Side-chain replacements in a minibinder against a predicted metal-binding protein

The target was a predicted metal-binding protein from Bacillota.

Target sequence: MKNIAILTCLKANDVCTGASCLDAFYNKKGFFTQYTNDDTKLVAFWTCNGCDEVLLNNQEGLLEKLERILSVKTDIVHVGICTEIIDEQTHKKVLCPKIQEIVDFLQKNNIKVVFGTHK

Starting minibinder sequence: QSMVSRYFNFPFFARLMHQQVLQLAQQNGVRLSPRQVERLARSFFRQARRRGLNLTVRQILRILNRVMREARGSSSLRRVKRIASRHVRAVN

Predicted structure:
Amino acid sequence: MKNIAILTCLKANDVCTGASCLDAFYNKKGFFTQYTNDDTKLVAFWTCNGCDEVLLNNQEGLLEKLERILSVKTDIVHVGICTEIIDEQTHKKVLCPKIQEIVDFLQKNNIKVVFGTHK
Amino acid sequence: QSMVSRYFNFPFFARLMHQQVLQLAQQNGVRLSPRQVERLARSFFRQARRRGLNLTVRQILRILNRVMREARGSSSLRRVKRIASRHVRAVN
């Protein structure tokens, strides 16, 4: 049994329902094809707590989110492509700084991170 | 792998905790600088670790909110730390 979580960008909730990520998870498509021979459980579908790009930028609950991801014994977190932004200096896509901090914490807590869901 | 130990092992986690403790102080009229909040938090977590307390984030923030309510109006780090110490000792 592998406990899987999906981490997405809060700003993306303006237009994203998570449907493609959920479809890919349940049907083992995209980056979930690696689990074809595994039993998997989706233990969390979560976001960062915002940044300067969103109206409801509230960092207060992030500690509880991090605690909960650990407490549900998450093995692997898949990070949605919606967490990437354009670096103004290089003009290349990079991981959002807020998501990068979360990813670093997860990795240091022995949680594997995969960058990708349906794509 | 308690939240108390994670405070000491993960600077990102500690920074988030310091931000929340500062907000609790402000909400309760306790006038501490960010540096004083960091010292208060470190003192609280050191004592919790010494006692082997296994506290959730919610429990930690509830205890600290009670500390700030009792310390309402104070600007003395020493007084707030003394109140916090009493509350840590009272945890069952």

All structures and binding outcomes described here were computed, and none was measured in an experiment.

1. The first variant combined L61->F/N65->R in the binder's helix 4, and its predicted binding was stronger than that of the starting sequence. Neither original residue had a steady contact with the target. The ring of F61 lay against target E60 and L63, while the long, positively charged R65 formed a salt bridge with target E60. Binder Q20 also gained a hydrogen bond to the backbone of target Q59. Either replacement could have contributed, and both were carried forward into the parent sequence, the best design so far.

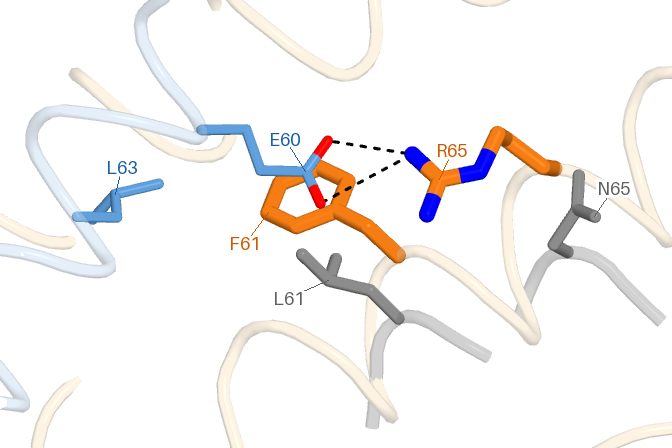
Binder L61->F/N65->R beside target E60 and L63, with old side chains in gray, new ones in orange and target residues in blue. Dashes in these pictures mark polar contacts in a single prediction; the discussion ignores those that don't recur across predictions.

2. With L16->V/R58->H, predicted binding was weaker than for the parent sequence. In helix 2, binder L16 had touched target Q59, L62 and L63, but the shorter valine no longer reached L62. In helix 4, histidine gave up the salt bridge between R58 and target E64 and only grazed target E67. Binder F12, F13 and Q19 lost packing as well. Removing the arginine's charge from near target R68 apparently did not offset these losses.

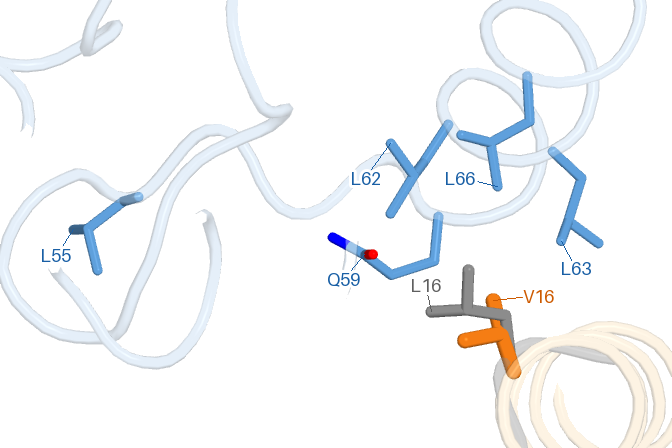
Binder L16->V among target L55, Q59, L62, L63 and L66.

3. The single replacement L16->W made predicted binding much weaker. The variant could not be placed on the target with confidence, so no new contacts could be assigned. Leucine had fitted against target Q59, L62 and L63, and the bulky double ring of tryptophan was probably too large for that space.

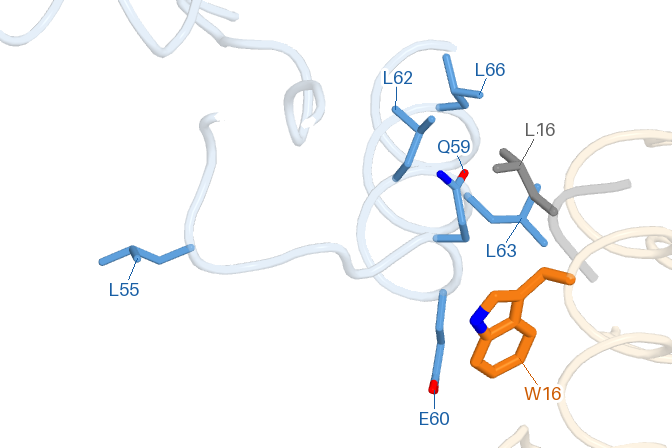
Binder L16->W with target L55, Q59, E60, L62, L63 and L66.

4. Predicted binding was much weaker for F12->Y/R65->H. In helix 2, binder F12 had rested against target L66, E101 and I102. Tyrosine kept the first two but touched F105 in place of I102. At binder position 65, the salt bridge to target E60 became a hydrogen bond. A hydroxyl in a largely nonpolar patch and a shorter, mostly neutral partner for glutamate were both plausible costs, which this variant could not separate.

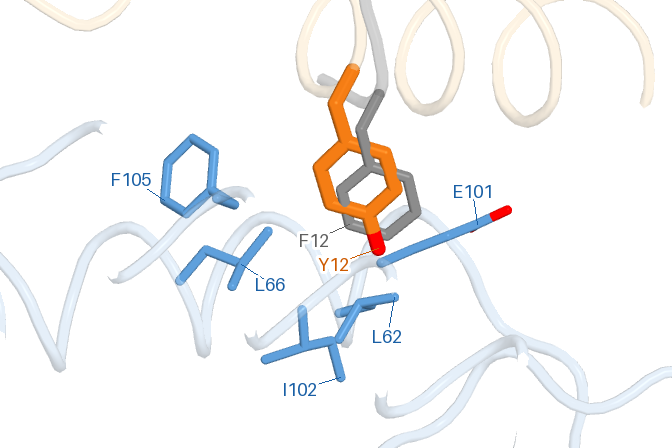
Binder F12->Y near target L62, L66, E101, I102 and F105.

5. Replacing a loop residue, F10->D, left predicted binding about the same. Binder F10 had lain across target F105, K108 and N109, whereas aspartate touched only F105. Binder F12 also lost contact with target I102, and binder F13 with target F105. The contacts did not explain why these losses were tolerated, but the ring at position 10 appeared dispensable. The parent sequence kept F10.

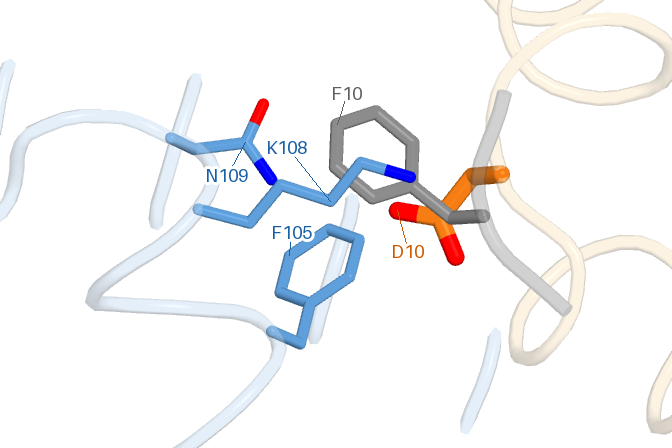
Binder F10->D next to target F105, K108 and N109.

6. The F61->I variant was predicted to bind more weakly than the parent sequence. Isoleucine still met target E60 but did not reach L63, and binder Q20 lost its hydrogen bond to the backbone of target Q59. The phenyl ring seemed to span a distance that the shorter, branched side chain could not, although both are hydrophobic.

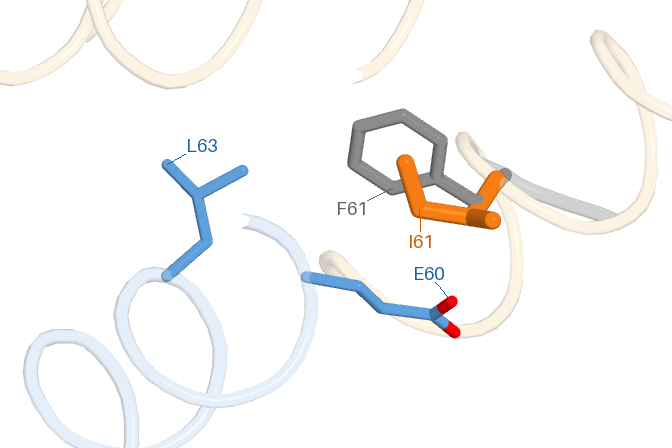
Binder F61->I beside target E60 and L63.

7. On its own, F12->L weakened predicted binding. Leucine contacted target E101 and F105 but missed L66 and I102, both of which the phenylalanine had reached. Binder F13 also lost its contact with target F105. This suggested that position 12 needed the length and flat face of a ring to engage the nonpolar side chains of both target helices.

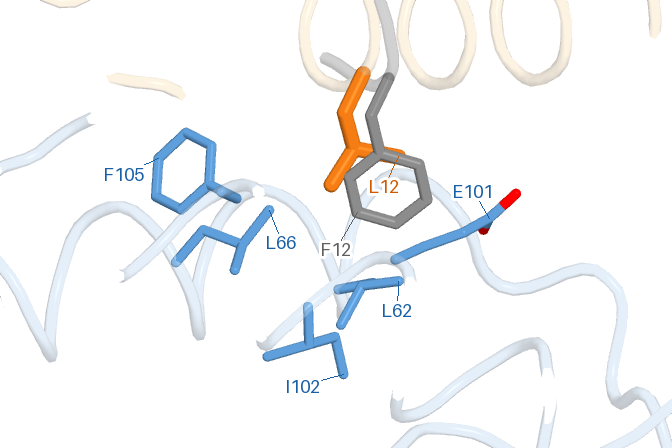
Binder F12->L among target L62, L66, E101, I102 and F105.

8. The pair Q23->S/R65->L gave weaker predicted binding. Binder Q23, in helix 2, had only brushed target L56, N57 and Q59, and serine made no lasting contact. Leucine at position 65 had no charge to pair with target E60 and found no other steady partner. The lost salt bridge was the likelier cause, though the two replacements were not tested apart.

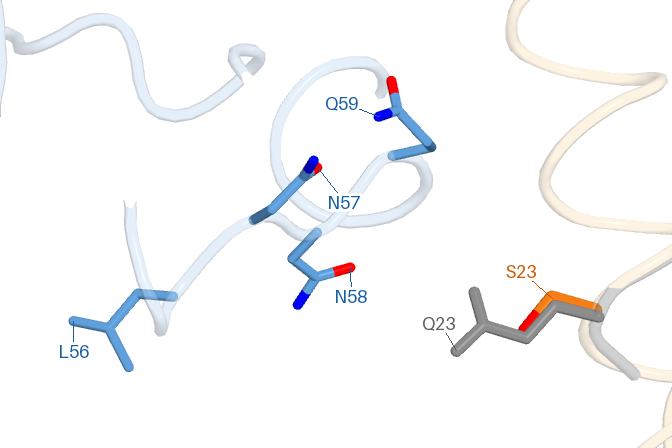
Binder Q23->S near target L56, N57, N58 and Q59.

9. Predicted binding was essentially unchanged by F10->E. Glutamate stayed against target F105 and hydrogen-bonded to N109, but lost the ring's contact with K108. Packing also lapsed between binder F13 and target F105, and between binder Q19 and target Q59. With both acidic residues tolerated, this loop position appeared to make few demands on its side chain. The replacement was not carried forward.

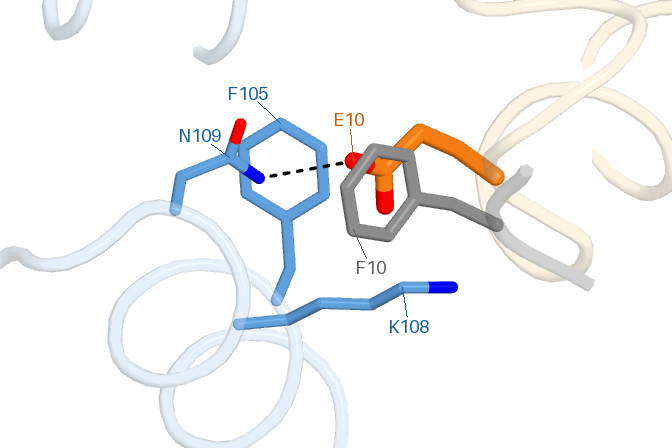
Binder F10->E with target F105, K108 and N109.

10. In helix 2, F13->I made predicted binding much stronger. Isoleucine touched the same target residues as phenylalanine had, L63 and F105, and the only added contact was between binder M3 and target L66. The contacts alone did not account for so large an effect. The more compact side chain may have let the binder's helices settle better against the target. I13 joined F61 and R65 in the new parent sequence.

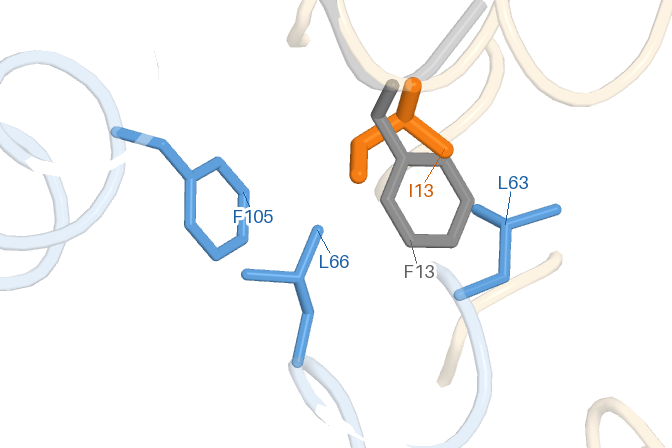
Binder F13->I beside target L63, L66 and F105.

11. Against this parent sequence, Q20->N showed weaker predicted binding. From helix 2, binder Q20 had hydrogen-bonded to the backbone of both target Q59 and E60. Asparagine touched both residues but kept only the bond to E60. It carries the same amide on a chain shorter by one methylene group, so reach was probably what it lacked.

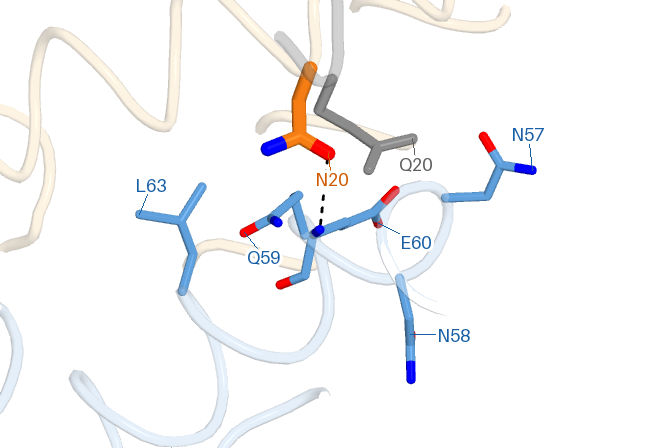
Binder Q20->N near target N57, N58, Q59, E60 and L63.

12. The helix 1 replacement R6->V led to much weaker predicted binding. Binder R6 had lain along target L70 and F105 and hydrogen-bonded to N109, while valine retained only the F105 contact. Binder M3 also lost target L66, and binder F12 lost target I102. Arginine offers a long aliphatic stem for packing and a polar tip for hydrogen bonding, and the small valine apparently could not stand in for that combination.

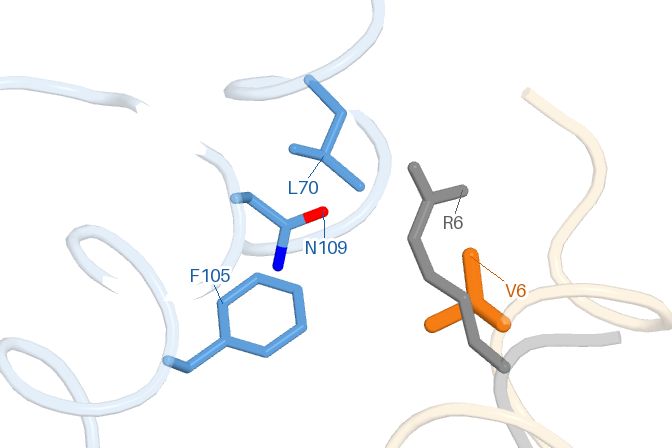
Binder R6->V with target L70, F105 and N109.

13. For L55->V/V57->A, predicted binding was weaker. Binder position 55, in a loop, only skimmed target E67 with either side chain. In helix 4, binder V57 had nestled against target L63, E64 and E67. Alanine kept the hydrogen bond from its backbone to E67 but packed only against L63, and binder M3 lost target L66. The reduced bulk at position 57 was the more probable cause, although it was not isolated.

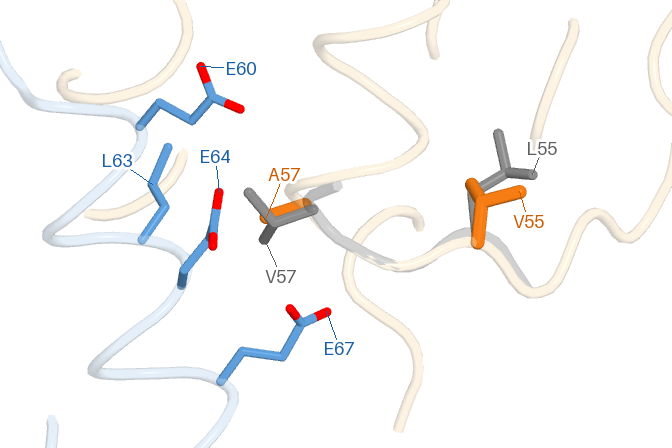
Binder L55->V/V57->A with target E60, L63, E64 and E67.

14. The replacement Q23->M made no appreciable difference to predicted binding. Glutamine had made only glancing contact with target N57, and methionine had no steady partner. Binder position 23 seemed to lie at the rim of the interface, where a hydrophobic side chain found little to cover. This also supported the reading that variant 8 had suffered mainly from losing R65. The parent sequence retained Q23.

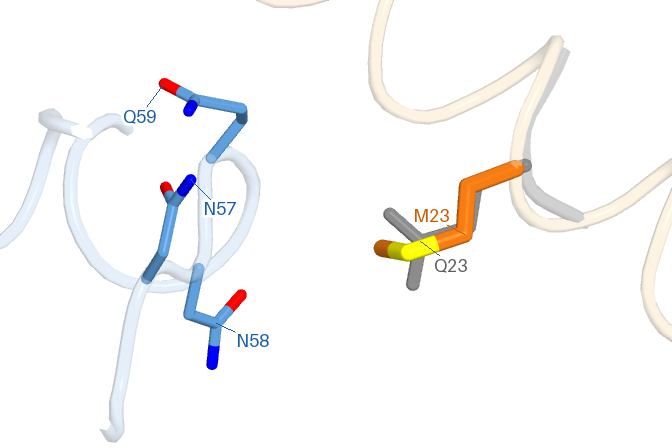
Binder Q23->M next to target N57, N58 and Q59.

15. Together, M3->V/F10->Y weakened predicted binding. In helix 1, binder M3 had reached target L66 and E67, whereas valine made only marginal contact with E67. Tyrosine at position 10 kept target F105 and N109, added a hydrogen bond to N109 and lost K108. Since position 10 had tolerated more drastic replacements, losing the long, flexible methionine was the likelier explanation, though a cost from tyrosine could not be excluded.

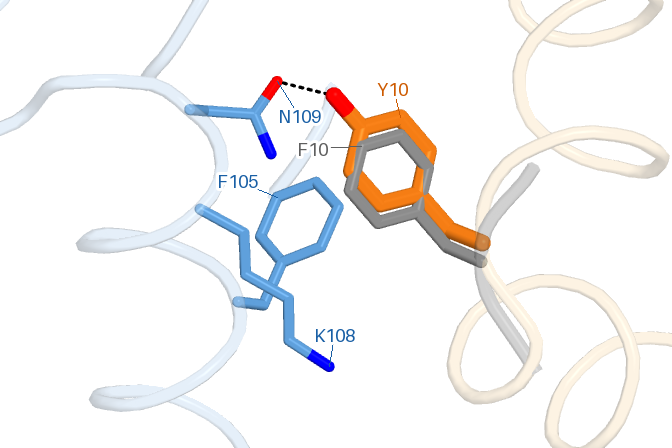
Binder F10->Y beside target F105, K108 and N109.

16. With F61->G, predicted binding became much weaker, and no reliable arrangement of the complex emerged. Glycine removed the whole side chain that had covered target E60 and L63. It also tends to destabilize helices, so the replacement may have loosened the binder's helix 4 as well as leaving a gap at the interface.

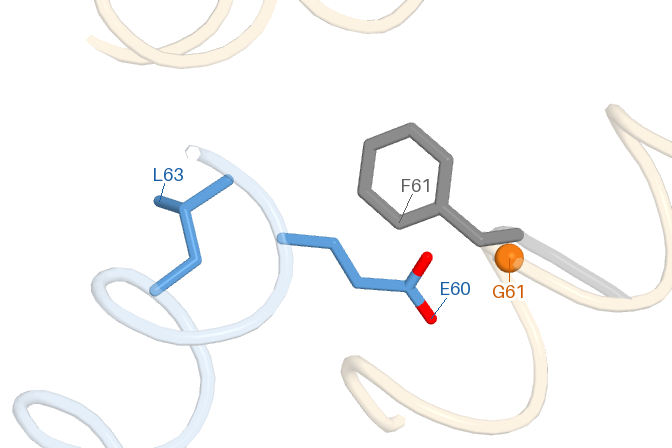
Binder F61->G, superimposed on the pose of the parent sequence, with target E60 and L63.

17. The double replacement F12->I/R15->L in helix 2 was predicted to bind much more weakly. Binder F12 had contacted target L66, E101, I102 and F105. Isoleucine kept only E101 and F105, as leucine had in variant 7. Binder R15 had formed a salt bridge with target E101, and L15 made no steady contact. Binder M3 lost target L66, while binder Q20 gained packing against target Q59. Both the missing ring and the missing charge probably counted, in unknown proportions.

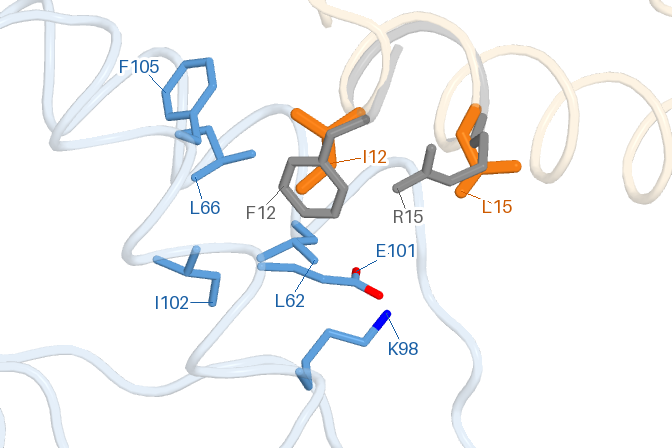
Binder F12->I/R15->L among target L62, L66, K98, E101, I102 and F105.

18. The replacement F61->L, which restored the starting residue, gave much weaker predicted binding. Leucine held neither of the ring's contacts with target E60 and L63. The effect spread, as binder M3 lost target L66, binder F12 lost target I102, and binder Q20 lost its bond to the backbone of target Q59. Because R65 was still present, this variant showed that F61 mattered in its own right, probably by steadying the binder across L63.

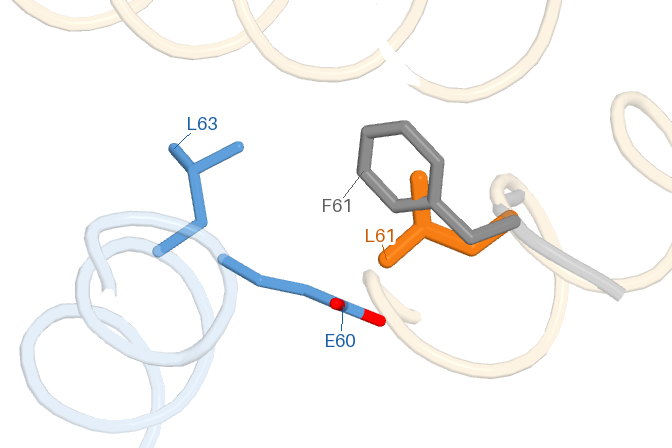
Binder F61->L next to target E60 and L63.

The best design overall was variant 10, which carried F13->I/L61->F/N65->R relative to the starting sequence. Its predicted binding was much stronger than at the start, and its interface was modelled with confidence.

Final minibinder sequence: QSMVSRYFNFPFIARLMHQQVLQLAQQNGVRLSPRQVERLARSFFRQARRRGLNLTVRQIFRILRRVMREARGSSSLRRVKRIASRHVRAVN

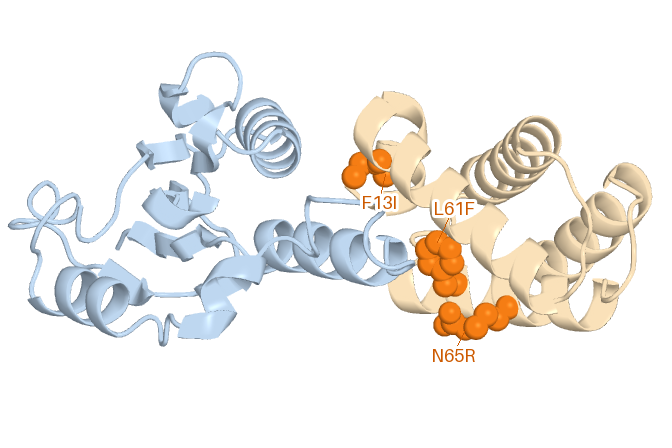
The whole final complex, with the target in pale blue, the binder in pale orange and the side chains that differ from the start as orange spheres.

The predictions favored a binder that covered the target's nonpolar helical surface, formed by L62, L63, L66, L70, I102 and F105, with side chains of closely matched size. Phenylalanine did best of the residues tried at binder positions 12 and 61, while isoleucine did much better than phenylalanine at 13. Leucine suited position 16. Methionine at 3 and valine at 57 also appeared useful, on the less direct evidence of paired replacements.

Around that core, the predictions favored long polar side chains: arginine at binder position 6 to lie along target L70 and F105 and bond to N109, and glutamine at 20 to reach the backbone of target Q59 and E60. Binder R15, R58 and R65 paired with target E101, E64 and E60, respectively. Every variant that lost one of these salt bridges had weaker predicted binding, although each also carried a second replacement. Binder positions 10 and 23 tolerated the single replacements tried. The changes to avoid, by these predictions, were tryptophan at 16, aliphatic residues in place of the rings at 12 and 61, glycine at 61, shorter side chains at 6 and 20, and probably any loss of positive charge opposite those target glutamates.